# Designing an antibody Fv against a Streptomyces peptidoglycan binding-like domain

The target is a peptidoglycan binding-like domain-containing protein from Streptomyces.

Target sequence: MTELQERLLRIPDVYRDGSTSGSYDPTLTAAVARFQLWYGIRGDETGVYGNDTRLALESRTAPGAG

Starting heavy (HC) and light (LC) variable domains, each numbered sequentially: VH: EVQLVQSGAEVKKPGDSLKISCKGSGYTFTSGFIGWVRQKPGKGLEWMGIIQPYDGLTRYSPSSLGQVSISVDKSISTAYLQWSSLKASDTAMYYCARYGVKKKKGGGISQLRYWGQGTLVTVSS VL: QSVLTQPPSVSAAPGQKVTISCSGSNSNIDLDYVSWYQQLPETAPKLLIYEDSKRASGIPDRFSGSKSGTSATLGITGLQTGDEADYYCGTFDSTIAAGVFGTGTKVTVL

Folding the sequences together gives this model.
Amino acid sequence: MTELQERLLRIPDVYRDGSTSGSYDPTLTAAVARFQLWYGIRGDETGVYGNDTRLALESRTAPGAG
Amino acid sequence: EVQLVQSGAEVKKPGDSLKISCKGSGYTFTSGFIGWVRQKPGKGLEWMGIIQPYDGLTRYSPSSLGQVSISVDKSISTAYLQWSSLKASDTAMYYCARYGVKKKKGGGISQLRYWGQGTLVTVSS
Amino acid sequence: QSVLTQPPSVSAAPGQKVTISCSGSNSNIDLDYVSWYQQLPETAPKLLIYEDSKRASGIPDRFSGSKSGTSATLGITGLQTGDEADYYCGTFDSTIAAGVFGTGTKVTVL
């Protein structure tokens, strides 16, 4: 959970009101949906951090973060 | 049941400001995304930008960035497209549209499923 | 800047078939879902095909979509005068993180 939030904070303009709280709140849901739309993530439910979203997010953030 | 109703046609002069609206109904306004699409006279569809009403965060096409502003007022379920200074080249039909929201595994968001009726903006000197 | 290229026009007699190509790149069509939109004269666009090949509600099965690599295709069989419209492909481009439309194709029924 916290790793998801930390990685999303590195993506420009996706998680602007974000935190590393460890909670999957509506702000995080909106950020995940935004990331999925902007970067063409096809395999997951909208706003849900699934495998396709995780792989895309990990590939777009620094290797040492992962 | 989902409806997007846009404000009426506008006739303006170069340099005028303008704000046109797109009111959504029949769904939870803060879920999903609203896009704006331009169509100049006799030309094709041009993607302008997108907003997520939940927090108002926007993304613009390269040609729209710095030329228009997209915003929402969640309290009245309305999205806006706004110019501070119109140009004759802004003469076009402007559509708002809502992206489909996928509730099942195995699909993303990529289609403009519901469209407003359009707002014709005419800018003439 | 990414542009999806379509033929400007296609035409055929009633009952015939037409196909409309949509050429893009590995940052858009190859990567993301393609949608097709129909715009009848003087009307707003309408979603025709989504997720490359799925028909929107109420769209007859004589409309079909397919995708191969960086190209997508809309097929219309049993062409009718009511099909005279402009047709656009659309998708997202991952390089600019923005939507893109095709250049549009006018279908004429002879």

All structures and binding changes here are computed predictions, with nothing measured at the bench.

## Trial 1

We swap LC Tyr33 to Ser in CDR-L1. The starting design has no reliable placement on the target, so the tyrosine has no assignable partners. The mutation is predicted to leave affinity about the same. The placement remains uncertain, and the starting sequence stays as the working design.

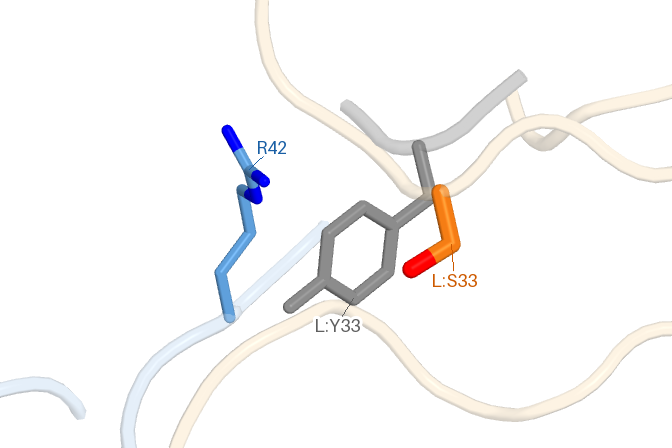
LC Tyr33 to Ser near target Arg42, with the old side chain gray, the new one orange and the target's residues blue. Here and below, any dashes link polar atoms that lie close in one sampled model; only those that persist from model to model count as bonds in the text.

## Trial 2

Next is HC Lys102 to Tyr in CDR-H3, again with no known contacts. The model suggests that this leaves affinity roughly where it was. The complex is still unresolved, so we learn little about the position and keep the lysine.

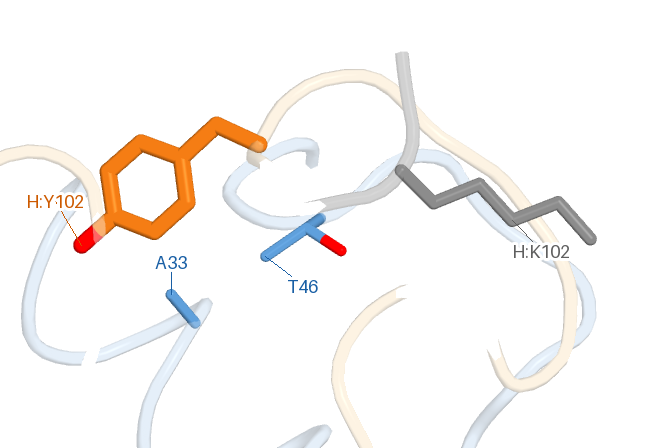
HC Lys102 to Tyr near target Ala33 and Thr46, with the old binder laid onto the new pose.

## Trial 3

We swap LC Ala97 to Lys in CDR-L3, where the alanine has no defined partner. The sequence containing the lysine is predicted to bind more tightly and becomes the working design.

The antibody now settles into a definite pose. Lys97 itself only grazes the target's Trp38, which hardly explains the gain, so its effect may be indirect.

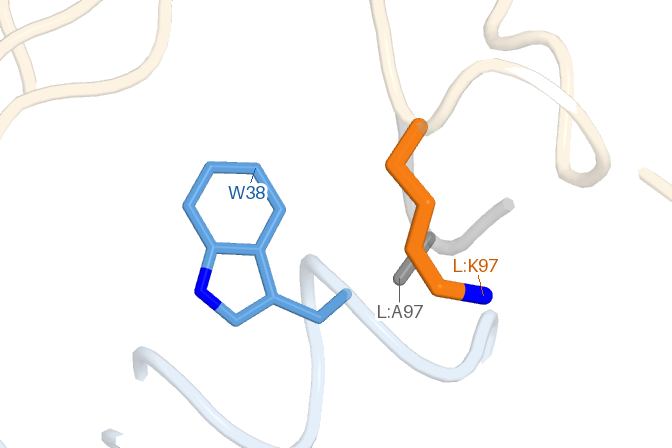
LC Ala97 to Lys beside target Trp38.

## Trial 4

This trial pairs HC Leu57 to Met with LC Ala98 to Thr. The leucine, in CDR-H2, lies against the target's Arg16, Arg34 and Trp38; the alanine makes no lasting contact. The pair appears to have little effect on predicted binding, and neither is kept.

Methionine holds the same partners and also reaches target Asp13, while threonine stays out of contact. HC Gly106 gains a backbone hydrogen bond to target Gly43. Extra contacts evidently need not improve a design.

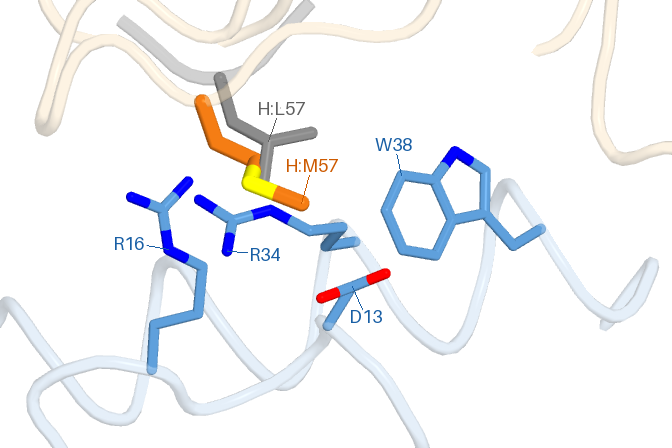
HC Leu57 to Met among target Asp13, Arg16, Arg34 and Trp38.

## Trial 5

Let's talk about HC Asp55 to Ser with LC Tyr33 to Leu. The aspartate forms a salt bridge with target Arg34, and the tyrosine rests against target Arg42. Together the swaps hurt predicted binding badly, and we discard them.

The pose becomes unreliable. Serine cannot replace the charge that pairs with Arg34, a plausible cause, though the light-chain swap may contribute.

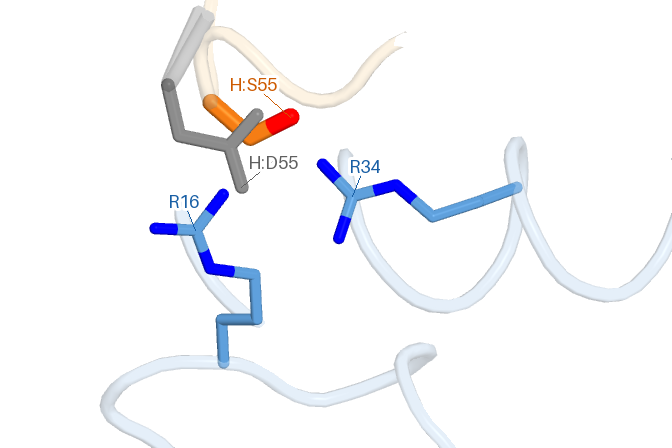
HC Asp55 to Ser near target Arg16 and Arg34, laid onto the earlier pose.

## Trial 6

We combine HC Phe33 to Lys with HC Lys102 to Asn. The phenylalanine, in CDR-H1, covers Ala33, Arg34 and Leu37 on a target helix. Lys102 runs along the target's Gly43, Asp44 and Glu45, and its backbone hydrogen-bonds to Thr46. These mutations severely compromise predicted affinity and are dropped.

No dependable pose survives. Either swap could be responsible: one puts charge on a largely nonpolar patch, and the other removes a positive charge beside an acidic loop.

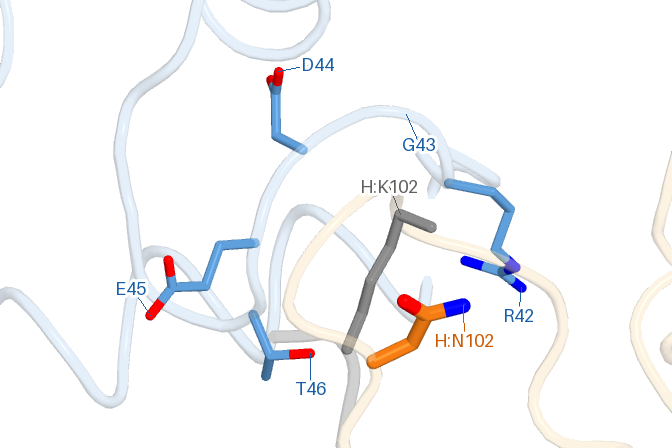
HC Lys102 to Asn along target Arg42 through Thr46, laid onto the earlier pose.

## Trial 7

The same positions now take HC Phe33 to Val and HC Lys102 to Ser, replacing the ring on the target helix and the lysine along its acidic loop. The model suggests that affinity ends up far lower, so the working design stands.

The antibody again loses its placement. Valine is nonpolar but covers less surface, and serine lacks lysine's reach and charge. We cannot separate their effects.

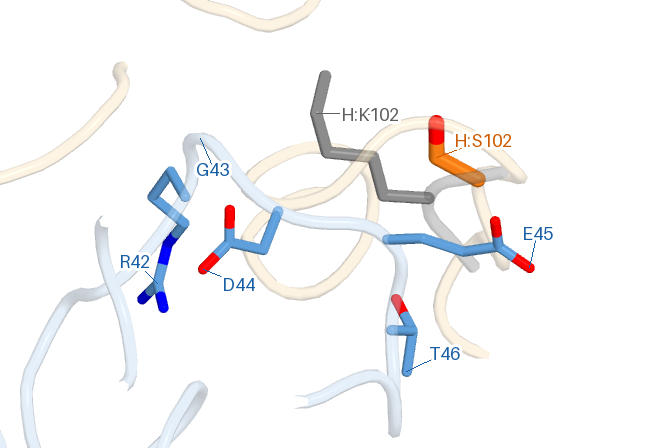
HC Lys102 to Ser along target Arg42 through Thr46, laid onto the earlier pose.

## Trial 8

Here we make HC Phe33 to Leu, HC Asp55 to Thr and HC Leu57 to Lys. All three original residues touch target Arg34, the aspartate through its salt bridge. This sequence is predicted to bind much more loosely and is set aside.

Its pose is uncertain. Removing a negative charge and adding a positive one near the target's Arg16 and Arg34 probably makes that surface repulsive, and losing the ring may add to the cost.

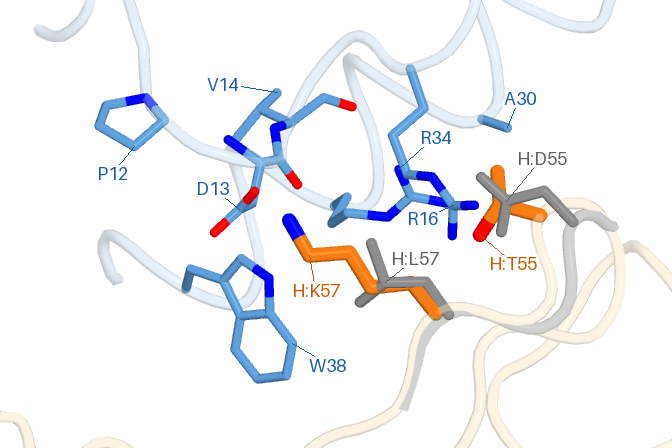
HC Leu57 to Lys and Asp55 to Thr near target Asp13, Arg16, Arg34 and Trp38, laid onto the earlier pose.

## Trial 9

In CDR-H3 we swap HC Ile109 to Leu and HC Ser110 to Asn. The isoleucine sits against target Leu37, which the serine only brushes. The swaps appear to make little difference to predicted binding and are not carried forward.

Leucine keeps the Leu37 contact and adds target Thr46, while asparagine remains peripheral. Elsewhere, HC Asp55 gains a hydrogen bond from its backbone to target Arg16, and HC Gln52 loses packing against Arg34. Conserving the nonpolar character at HC 109 likely explains the tolerance.

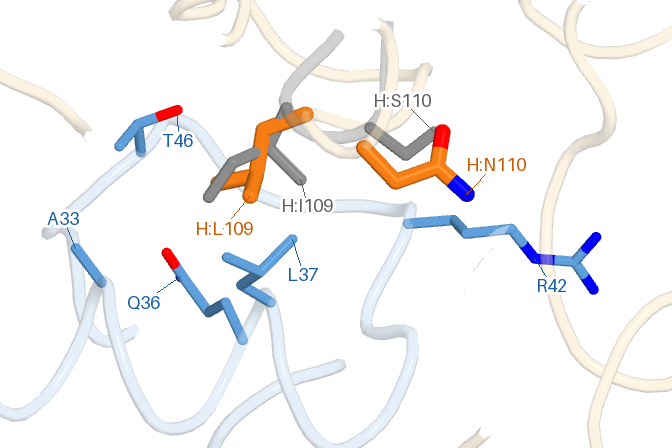
HC Ile109 to Leu and Ser110 to Asn near target Gln36, Leu37 and Thr46.

## Trial 10

Consider HC Phe33 to Ile with LC Tyr33 to Thr. These rings contact the target's Ala33–Leu37 stretch and Arg42, respectively. Replacing both greatly weakens predicted binding, and we keep the originals.

The model cannot place this variant with confidence. Short, branched side chains probably leave gaps at both sites. Every replacement of HC Phe33 has fared poorly, though always alongside another swap.

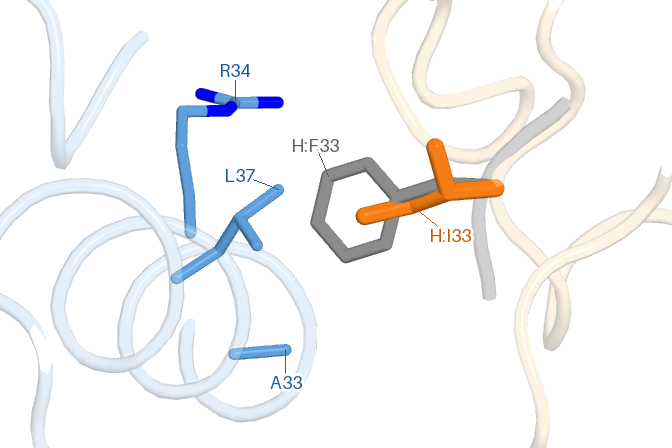
HC Phe33 to Ile against target Ala33, Arg34 and Leu37, laid onto the earlier pose.

## Trial 11

We try HC Leu57 to Arg and HC Ile109 to Gln. The leucine touches the target's Arg16, Arg34 and Trp38, and the isoleucine touches Leu37. The mutations sharply reduce predicted affinity and are not retained.

The pose is lost. Like lysine earlier, arginine at HC 57 would bring positive charge up to two target arginines, while glutamine makes a nonpolar contact polar. Either could matter.

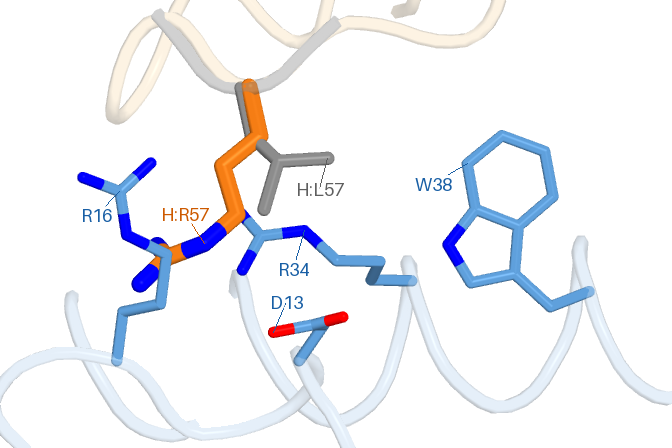
HC Leu57 to Arg among target Asp13, Arg16, Arg34 and Trp38, laid onto the earlier pose.

## Trial 12

This trial combines HC Ile50 to Tyr, HC Val101 to Leu and LC Phe92 to Leu. On the target, the isoleucine skims Leu37, the valine meets Thr46 and the phenylalanine leans on Trp38. The model puts affinity far below that of the working design, which we keep.

There is no trustworthy pose to inspect. The larger heavy-chain residues may crowd the interface, but no single swap can be blamed.

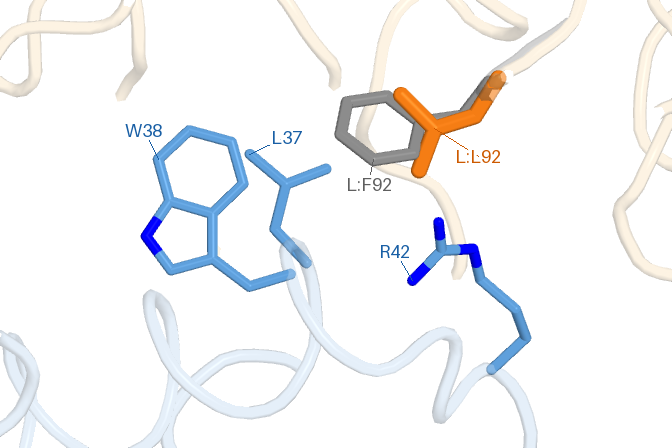
LC Phe92 to Leu near target Leu37, Trp38 and Arg42, laid onto the earlier pose.

## Trial 13

CDR-H2 receives HC Ile50 to Phe, HC Gln52 to Trp and HC Arg59 to Tyr. Ile50 lies at the edge of target Leu37, and Arg59 against Trp38. Gln52 hydrogen-bonds to the target's Arg34 and the backbone of Ala30. The resulting sequence is expected to bind far more loosely and is dropped.

Its placement is unclear. Three new rings may be too bulky against this helix, and tryptophan is unlikely to reproduce glutamine's hydrogen bonds.

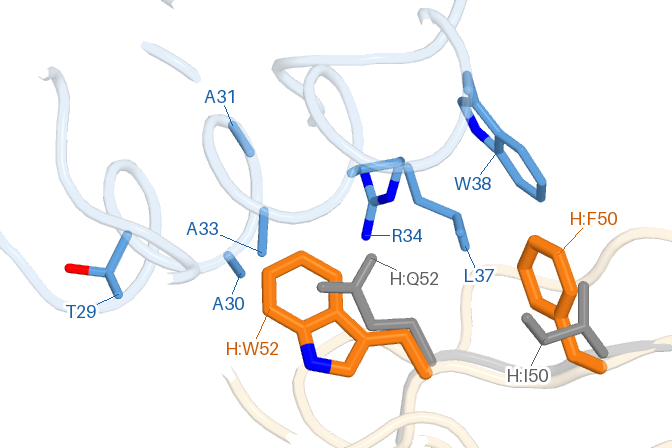
HC Gln52 to Trp and Ile50 to Phe near target Ala30, Arg34 and Leu37, laid onto the earlier pose.

## Trial 14

We revisit HC Leu57 to Met, now with HC Ser110 to Gly. The leucine contacts the target's Arg16, Arg34 and Trp38, and the serine just reaches Leu37. The pair appears to improve predicted binding, and both enter the working design.

Methionine again adds target Asp13, and glycine stays marginal to Leu37. HC Lys102 loses contact with target Glu45, as LC Phe92 does with Trp38. Since methionine brought no gain in trial 4, glycine may help by letting CDR-H3 relax, but neither swap is tested alone.

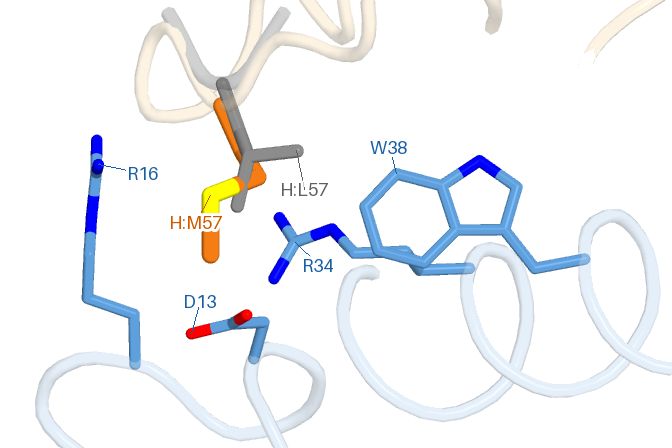
HC Leu57 to Met beside target Asp13, Arg16, Arg34 and Trp38.

## Trial 15

Now take HC Gly56 to Asp, LC Tyr33 to Arg and LC Phe92 to Leu. The glycine brushes target Arg16, the tyrosine lies against Arg42, and the phenylalanine now touches Leu37. The combination helps predicted binding, and all three are carried forward.

LC Arg33 hydrogen-bonds to the backbone of the target's Leu37 and Trp38 and rests on Gly40. Its long side chain may be capping exposed carbonyls at the helix end, an attractive but unproven explanation. LC Leu92 touches both Leu37 and Trp38, while HC Asp56 has no steady partner.

The heavy chain adjusts too: Arg59 forms a salt bridge with target Asp13, Ile50 meets Trp38, and Lys102 regains Glu45 but loses Gly43. HC Met57 slips off Trp38.

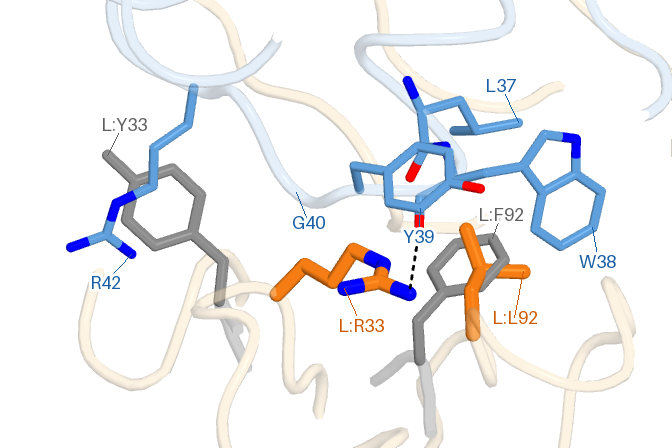
LC Tyr33 to Arg and Phe92 to Leu near target Leu37, Trp38, Gly40 and Arg42.

## Trial 16

We swap LC Leu92 to Phe, restoring the original residue, and LC Ser94 to Gly. The leucine contacts the target's Leu37 and Trp38, while the serine grazes Trp38 and Tyr39. The mutations boost predicted affinity, and both are kept.

Phenylalanine holds the same two partners, and glycine only brushes Trp38. HC Met57 returns to Trp38, and HC Lys102 picks up target Arg42 and Gly43. The Asp13 salt bridge goes, as do the contacts of HC Ile50 with Trp38 and HC Ile109 with target Ile41. A broader ring beside a more flexible loop may fit better, though the credit cannot be divided.

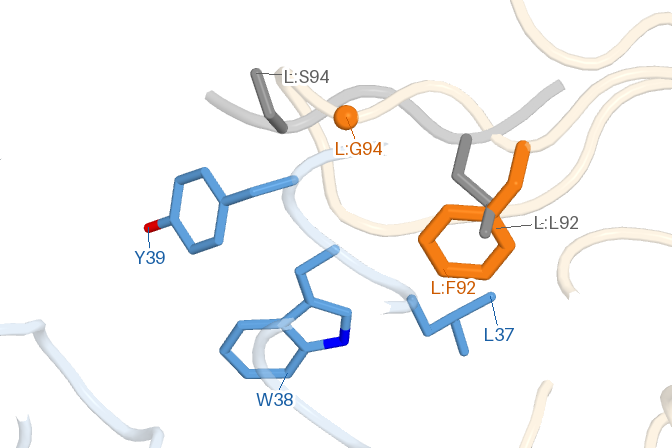
LC Leu92 to Phe and Ser94 to Gly near target Leu37, Trp38 and Tyr39.

## The final design

The trial 16 design is the best overall, with a confidently modelled interface and far better predicted binding than the start. It carries HC Asp56, Met57 and Gly110, and LC Arg33, Gly94 and Lys97.

Final sequence: VH: EVQLVQSGAEVKKPGDSLKISCKGSGYTFTSGFIGWVRQKPGKGLEWMGIIQPYDDMTRYSPSSLGQVSISVDKSISTAYLQWSSLKASDTAMYYCARYGVKKKKGGGIGQLRYWGQGTLVTVSS VL: QSVLTQPPSVSAAPGQKVTISCSGSNSNIDLDRVSWYQQLPETAPKLLIYEDSKRASGIPDRFSGSKSGTSATLGITGLQTGDEADYYCGTFDGTIKAGVFGTGTKVTVL

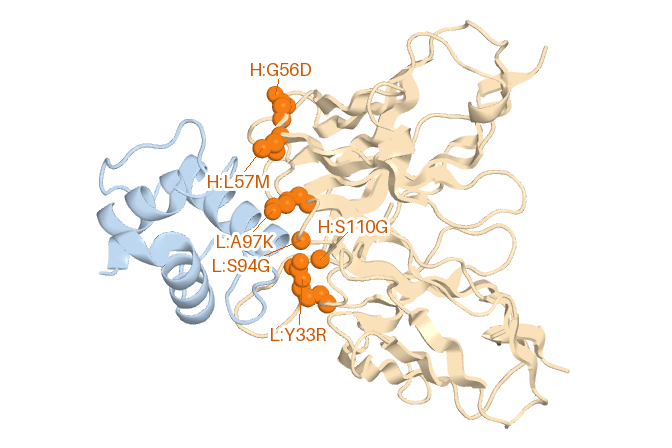
The final complex, with the target pale blue, the binder pale orange and side chains that differ from the start as orange spheres.

## What this target wants

The predictions favor nonpolar cover over the target's Ala33, Leu37 and Trp38: rings at HC 33 and LC 92, an aliphatic residue at HC 109, and uncharged methionine at HC 57. Nearby, they favor lysine at LC 97, the only gain traced to a single swap, and arginine at LC 33 to reach the helix backbone.

The target's arginines take acidic partners, with Arg34 pairing to HC Asp55 and Arg42 to LC Asp32 and Asp52. HC Gln52 and Tyr54 supply hydrogen bonds to target Ala30 and Thr27, respectively. HC Lys102 and Lys104 follow the acidic loop around target Glu45, anchored by backbone hydrogen bonds. Glycines at HC 110 and LC 94 seem to suit the margins.

With the caution that these changes were tested in combinations, the predictions argue against positive charge at HC 57, removing the charges at HC 55 and 102, losing the ring at HC 33, making HC 109 polar, and crowding HC 50 and 52 with aromatic side chains.